The target is a DUF2642 domain-containing protein from Paenibacillaceae: MSSTLSGDLVPLIGSEVTAVTNAFGQLTVIGTLARVGNDYILVSFTDNGFLYEIRVSFANLVYVHANP

The starting antibody Fv, with its heavy and light chains each numbered sequentially: VH: EVQLLESGGGLVQPGGSLRLSCAASGFSSDYDSMSWVRQAPGKGLEWVSSIFSDADREYYADSVKGRFTISRDNSKNTLYLQMNSLRAEDTAVYYCARNDSYEDNDFDPFAVWGQGTTVTVSS VL: QAVLTQPASLSASPGASASLTCTLRSGISVAVKTAYWYQQKPGSPPQYLLRYLSDSDKQQGSGVPSRFSGSKDASANAGILLISGLQSEDEADYYCMIWLRATVVFGGGTKLTVL

Predicted structure:
């Protein structure tokens, strides 16, 4: 499959997003869409001064949307 | 090797129009996005517009919105920028640039640049 | 209030290190953003150097020497391009860039002089 989903998500890079993944028994991740690859996204956020980087493969991505 | 070659620049009066082209060679089969970035004489880089091949989504800097139209012709591997209602502040070298998200399994914005084509808007 | 602020110029000696900063506007956190860096020599188009989000998520551009590296100064809300072992060919303009809500923002650029 072409990277059609990647193309839809590239414009959201730098935005705060909500992403839901089923990789970990269904997890909601809220953070900055830091990068988009061919088959994954990277969402970054800080908590108590620590940076967290969550890589969600497209295979496990239920949905993602930009937050207002 | 992927190469980008811009053309269509020239001298035009304020209020005039130009169409820039960017011919791409050595492409992989899929491009997620292509962009125009300009640089006024002695100034920094300014993003102008991007088009994402999926769904023909077009994005523009506020400074050009409503006056410029980005488009692509996939059968010719060519990116276009139609520039209308040109102003003196549009004077710049216009670069074509491509993002590459396939070759490295990562998205690298503006990984490949053309040589630029010069637009001069002057009375 | 510019979104990205870079010093206009910087000088350093051959063999030394240069630290080029890219400061984000208050309200936009550098910690969660990927910073992209480009080099432009006179008469040439820009060339992609590298990206940096964190030590665990960074990438060197193709053919870019390892003496170029990225980092961040969280207290200053700034991305940093470090060039070690400066060579005369490193004299160039350097631009940082971020994505911001479907738009691309470049810094004003820093002219690096190698004396």
């Amino acid at each position: 499959m072409s990277s059609t989903l990647s193309g839809d998500l590239v414009p959201l890079i730098g935005s705060e997003v909500t992403a839901v993944t089923n990789a970990f028994g269904q997890l909601t991740v809220i953070g900055t869409l830091a990068r988009v690859g061919n088959d994954y996204i990277l969402v970054s956020f800080t908590d108590n001064g620590f940076l967290y980087e969550i890589r969600v493969s497209f295979a496990n991505l239920v949905y993602v949307h930009a937050n207002p | 090797e992927v190469q980008l070659l811009e053309s269509g620049g020239g001298l035009v009066q304020p209020g005039g129009s130009l169409r820039l082209s960017c011919a791409a060679s050595g492409f992989s089969s899929d491009y997620d996005s292509m962009s125009w970035v300009r640089q006024a004489p002695g100034k920094g880089l300014e993003w102008v517009s991007s088009i994402f091949s999926d769904a023909d989504r077009e994005y523009y800097a506020d400074s050009v919105k409503g006056r410029f139209t980005i488009s692509r012709d996939n059968s010719k591997n060519t990116l276009y920028l139609q520039m209308n209602s040109l102003r003196a502040e549009d004077t710049a070298v216009y670069y074509c640039a491509r993002n590459d998200s396939y070759e490295d399994n990562d998205f690298d914005p503006f990984a490949v640049w053309g040589q630029g084509t010069t637009v001069t808007v002057s009375s | 209030q510019a979104v990205l602020t870079q010093p206009a110029s910087l000088s350093a000696s051959p063999g030394a290190s240069a630290s080029l900063t890219c400061t984000l506007r208050s309200g936009i956190s550098v910690a969660v953003k990927t910073a992209y860096w480009y080099q432009q020599k006179p008469g040439s188009p820009p060339q992609y150097l590298l990206r940096y989000l964190s030590d665990s998520d960074k990438q060197q551009g193709s053919g870019v020497p390892s003496r170029f590296s990225g980092s961040k100064d969280a207290s200053a809300n700034a991305g940093i391009l470090l060039i070690s072992g400066l060579q005369s060919e490193d004299e160039a303009d350097y631009y940082c860039m971020i994505w911001l809500r479907a738009t691309v923002v470049f810094g004003g650029g820093t002219k690096l002089t190698v004396l």

All structures and binding outcomes here are computed predictions, untested by experiment.

In which direction does heavy N105→S push predicted binding, given that this CDR-H3 asparagine hydrogen-bonds to target D39? Nowhere much, so the starting design stays. Serine makes a backbone hydrogen bond with target N38 instead, perhaps an even trade.

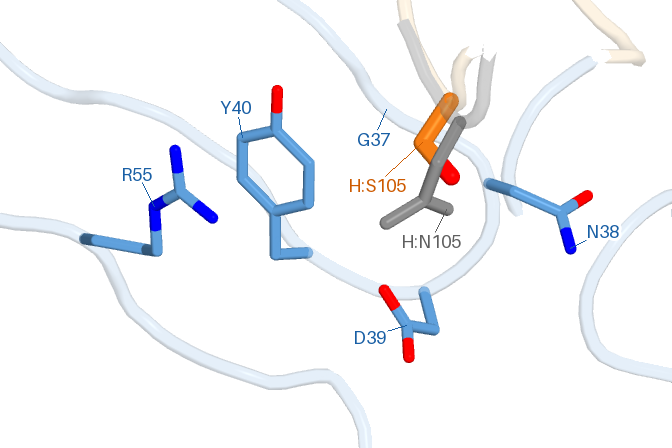
Heavy N105→S near target N38, D39 and Y40, with the old side chain gray, the new one orange and target residues blue. In every panel, a dashed line is a polar contact in that particular model; some don't hold up in repeat predictions, and the text doesn't count them.

Heavy D32, in CDR-H1, has no stable contact with the target. Is heavy D32→L predicted to bind more tightly than the best design so far? No, binding is essentially unchanged, and aspartate stays. Although heavy R57 now rests against target D8, leucine finds no partner, which probably explains the indifference.

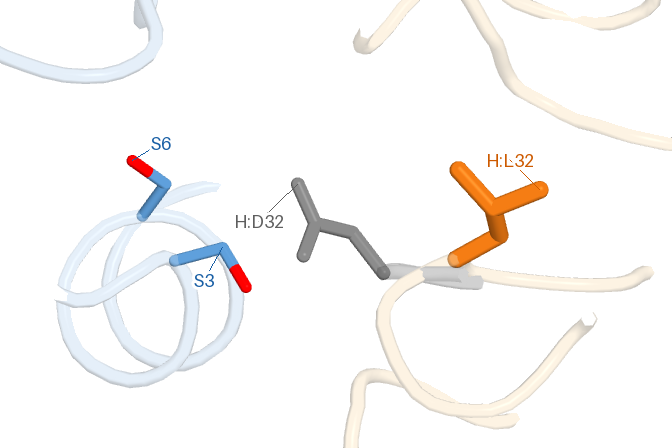
Heavy D32→L, shown with target S3 and S6.

Keep or toss heavy N105→F + light S54→R, which replaces hydrogen-bond partners of target D39 and E53, respectively? Toss; predicted binding is far worse. The complex cannot be modelled reliably, so the new contacts are unknown. Either larger side chain might crowd the interface.

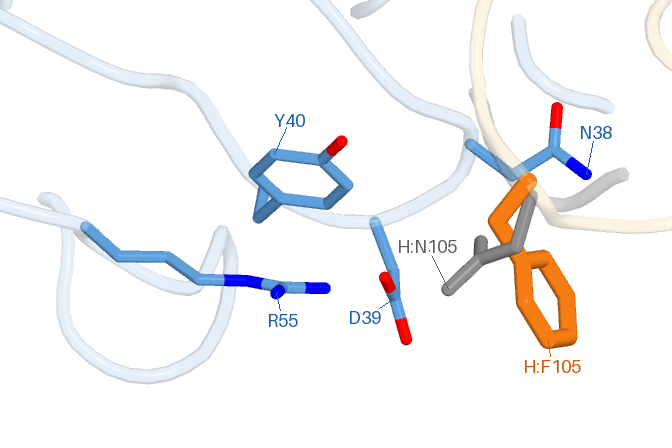
Heavy N105→F, overlaid on the earlier design's pose, with target N38, D39 and Y40.

Heavy D32 has no steady partner, while light R51, in the framework, lies against the similarly charged target R35. Is heavy D32→S + light R51→Q favourable or unfavourable? Unfavourable, by prediction, and it is dropped. Neither new residue holds a contact, and heavy N105 loses its bond to target D39. Lost packing on target R35 may outweigh the relief from repulsion, though neither change is tested alone.

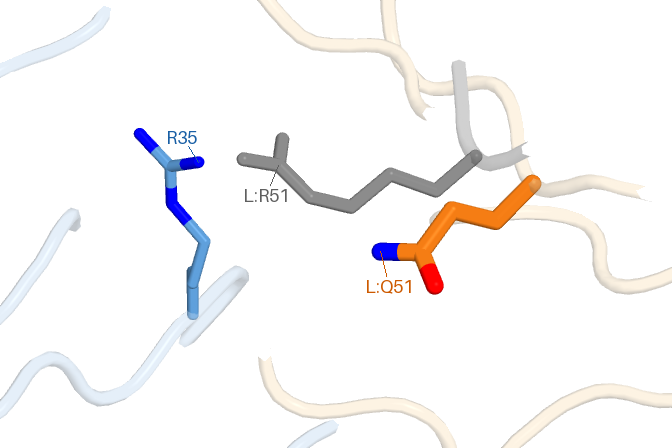
Light R51→Q, shown with target R35.

Which way does heavy N105→D move binding, when it puts an acid in place of the amide bonded to target D39? Predicted binding stays put, so asparagine remains. Aspartate packs against target Y40 and makes a backbone hydrogen bond to it, apparently compensating for the lost bond.

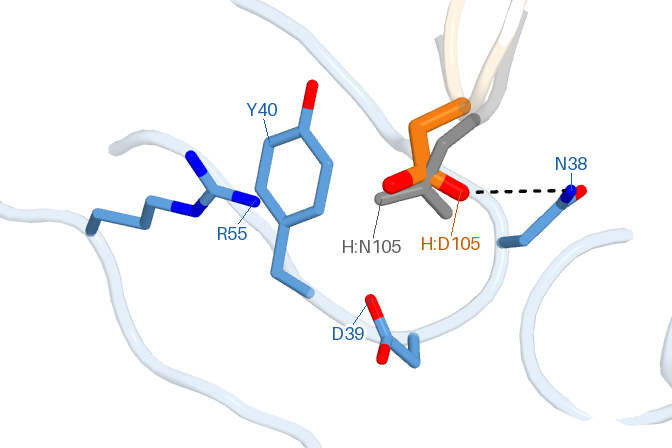
Heavy N105→D near target N38, D39 and Y40.

Light R101, in CDR-L3, only grazes target P11, I13, G14, S15 and N67. Does light R101→N tighten modelled binding? No, it is about the same, and the change is set aside. Asparagine hydrogen-bonds to target S15 and heavy Y31 meets target T4, but heavy N105 loses its bond to target D39. These shifts may cancel.

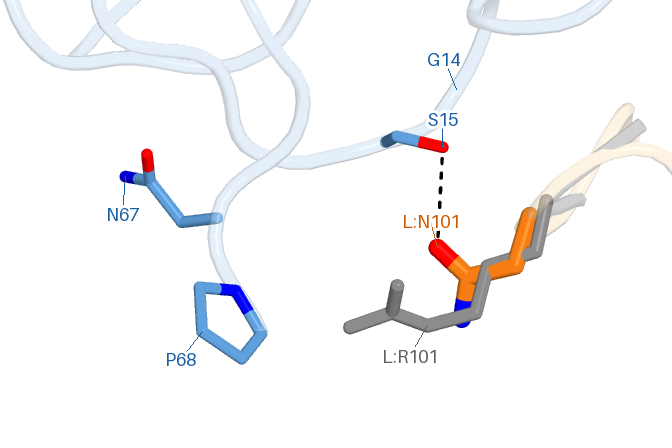
Light R101→N near target G14, S15 and N67.

Light A102, also in CDR-L3, holds target P11 through packing and a backbone-to-backbone hydrogen bond. Is light A102→R one to keep or toss? Keep; predicted binding improves, making this the best design so far. Arginine preserves both contacts, and heavy R57 gains packing against target D8. The new side chain forms no salt bridge, so its own contacts do not explain the gain.

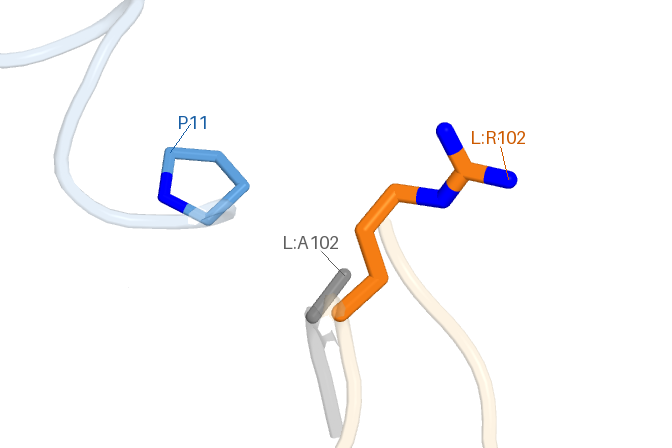
Light A102→R beside target P11.

Heavy Y102, in CDR-H3, brushes target N38, and light L53, in CDR-L2, packs against target E53. Where does heavy Y102→F + light L53→V send predicted binding? Downward, so both are dropped. Phenylalanine has no lasting contact, and valine only skims target R35, L51 and E53. Light S56 loses its bond to target E53, while light D57 shifts from target L42 toward that acid. The shorter valine may unsettle CDR-L2, although the heavy change could contribute.

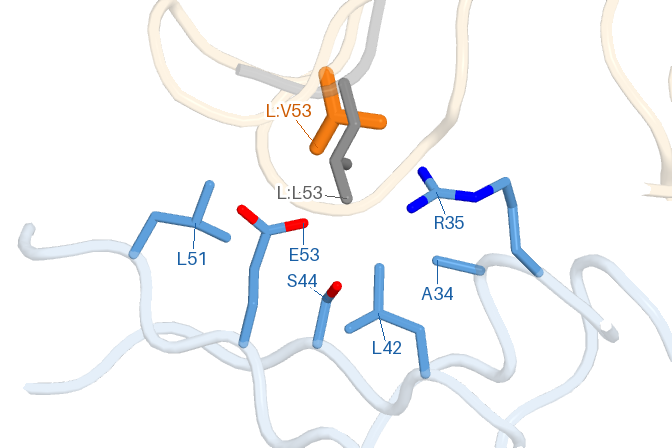
Light L53→V near target R35, L51 and E53.

Does heavy Y31→S, replacing a CDR-H1 ring with no steady target contact, give tighter binding? No, the prediction hardly moves, and tyrosine stays. Serine is likewise unengaged, and heavy R57 stops packing against target D8, suggesting that this packing matters little.

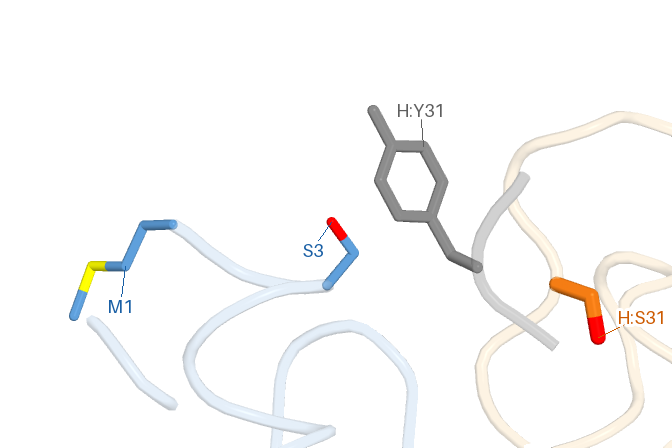
Heavy Y31→S, shown with target M1 and S3.

Heavy F107, in CDR-H3, now touches target V10, and light W99, in CDR-L3, covers target V10 and I13. Keep or toss heavy F107→Y + light W99→L? Keep; modelled binding improves, and both changes carry forward. Tyrosine spans target V10 and I13 and recovers the starting design's backbone bond with target V36, while leucine retains target I13. The smaller leucine may let the ring settle into this hydrophobic patch, but the credit belongs to the pair.

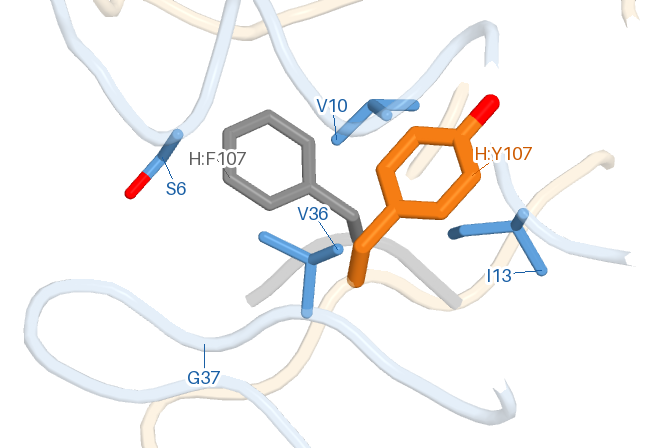
Heavy F107→Y near target V10, I13 and V36.

Heavy N105 now hydrogen-bonds to target N38 and D39, and light S54, in CDR-L2, to target E53. Is heavy N105→Q + light S54→H favourable or unfavourable for predicted binding? Strongly unfavourable, and it is discarded. Glutamine holds no contact. Histidine keeps the bond and packs against target L51 and E53, but light L53 and S56 let go of target E53, and light T34 loses target A34. Both sites may prefer short side chains, though their effects cannot be separated.

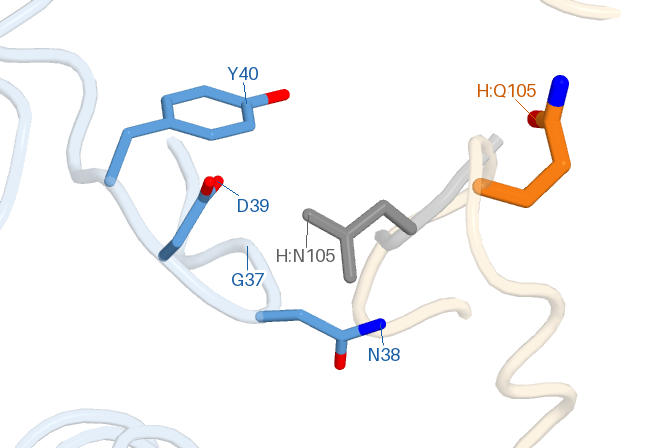
Heavy N105→Q, shown with target N38, D39 and Y40.

Heavy Y59, in CDR-H2, rests on target P11, while light L100, in CDR-L3, grazes target I13 and G14. In which direction does heavy Y59→L + light L100→A push binding? Neither way in the prediction, so the pair is left out. Leucine scarcely reaches target P11, alanine keeps the same faint contacts, and light R102 loses its hold on target P11. The contacts do not explain why these losses are tolerated.

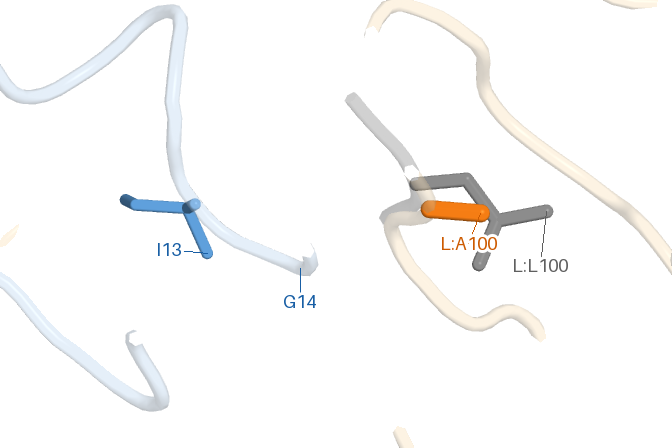
Light L100→A near target I13 and G14.

Heavy F52, in CDR-H2, lies against target V10 and P11. Is heavy F52→T expected to bind more tightly than the best design so far? No; predicted binding is weaker, and the change is rejected. Threonine merely brushes target G7, and heavy D56 comes close to the like-charged target D8. Threonine is probably too short to cover the nonpolar surface under the ring.

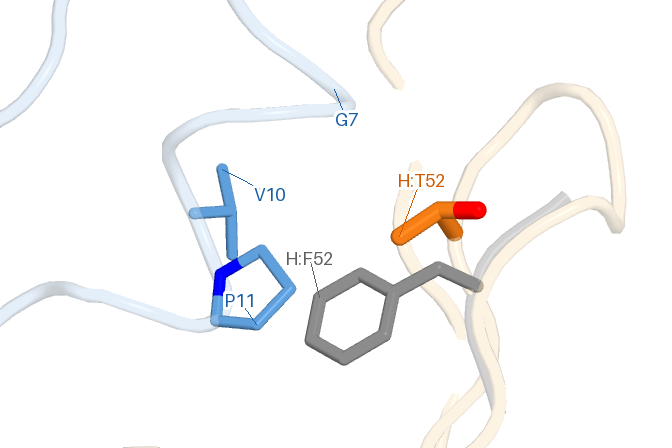
Heavy F52→T, shown with target G7, V10 and P11.

Heavy F52 covers target V10 and P11, while light V32, in CDR-L1, packs against target T32, S44 and F45, with a backbone bond to that serine. Should heavy F52→Y + light V32→T be kept or tossed? Kept; computed binding improves. Both residues preserve those contacts, and threonine adds a hydrogen bond to target T32. Backbone-directed bonds from heavy N105 to target N38 and light K33 to target G14 disappear. Adding polarity while conserving shape may help, though neither change is isolated.

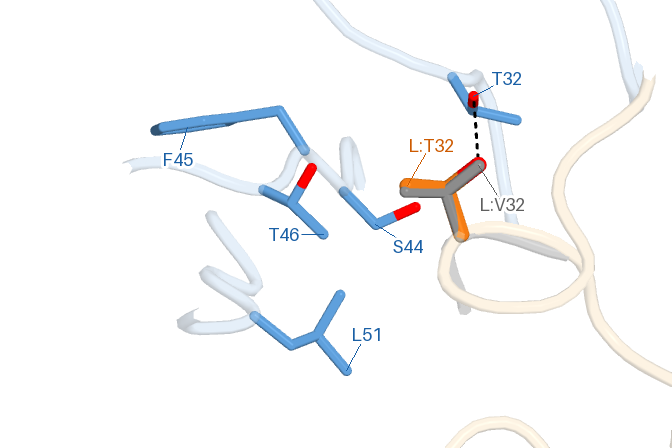
Light V32→T near target T32, S44 and F45.

Is light R51→Y favourable or unfavourable, with the arginine still lying against target R35? Favourable in the model, and it joins the best design so far. Tyrosine maintains the packing, heavy D108 replaces light D57 in a salt bridge to target R35, and light L53 reaches target A34. The likely benefit is removing repulsion while preserving contact, which glutamine did not do.

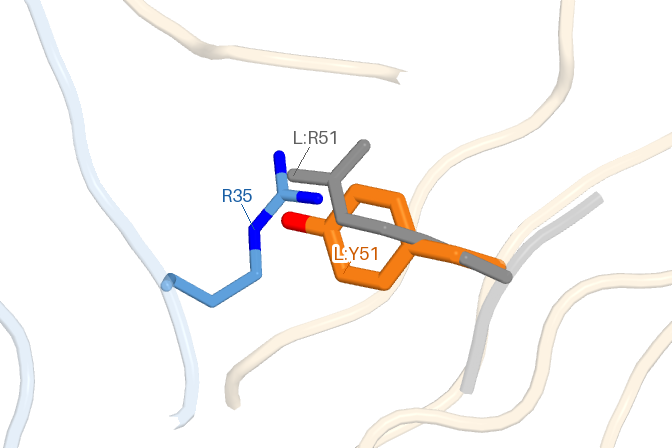
Light R51→Y beside target R35.

Light D57, in CDR-L2, now sits near another acid, target E53. Which way does light D57→E push predicted binding? It stays level, so aspartate remains. The longer glutamate packs against target L42 and E53 and forms a salt bridge with target R55, but the persisting repulsion may offset these gains.

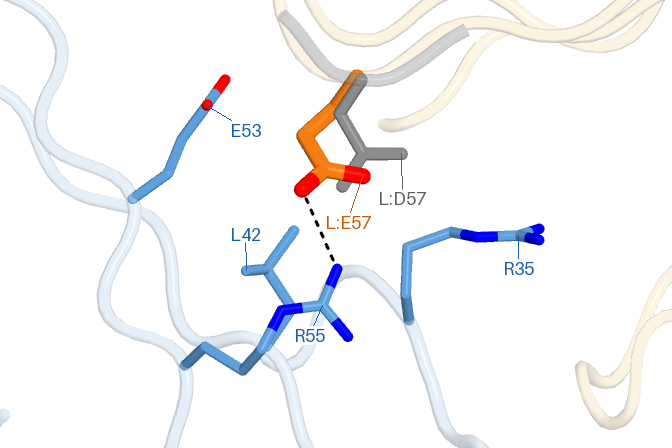
Light D57→E near target L42, E53 and R55.

The best design overall, predicted to bind far better than the start, carries heavy F52→Y + F107→Y and light V32→T + R51→Y + W99→L + A102→R: VH: EVQLLESGGGLVQPGGSLRLSCAASGFSSDYDSMSWVRQAPGKGLEWVSSIYSDADREYYADSVKGRFTISRDNSKNTLYLQMNSLRAEDTAVYYCARNDSYEDNDYDPFAVWGQGTTVTVSS VL: QAVLTQPASLSASPGASASLTCTLRSGISVATKTAYWYQQKPGSPPQYLLYYLSDSDKQQGSGVPSRFSGSKDASANAGILLISGLQSEDEADYYCMILLRRTVVFGGGTKLTVL

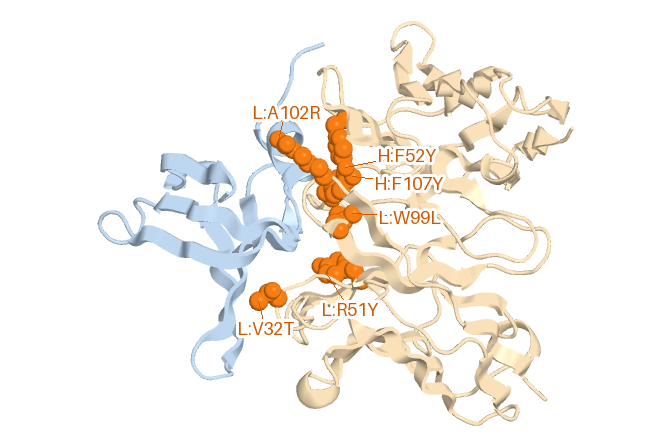
The whole final complex, with the target pale blue, the binder pale orange and side chains that differ from the start as orange spheres.

The predictions favour covering target V10, P11 and I13 with aromatic rings at heavy 52 and 107, alongside leucine at light 99. Around target R35, they favour the acids heavy D106 and D108 and an uncharged ring at light 51. Threonine at light 32 offers both packing and a hydrogen bond to target T32, while arginine at light 102 helps for unclear reasons.

Short polar residues appear to suit heavy 105, facing target N38 and D39, and light 54 and 56, which join light L53 around target E53. The predictions argue against enlarging heavy 105 and light 54 together or trading the heavy 52 ring for a small side chain. On the less certain evidence of paired changes, they also discourage giving up packing at light 51 or 53.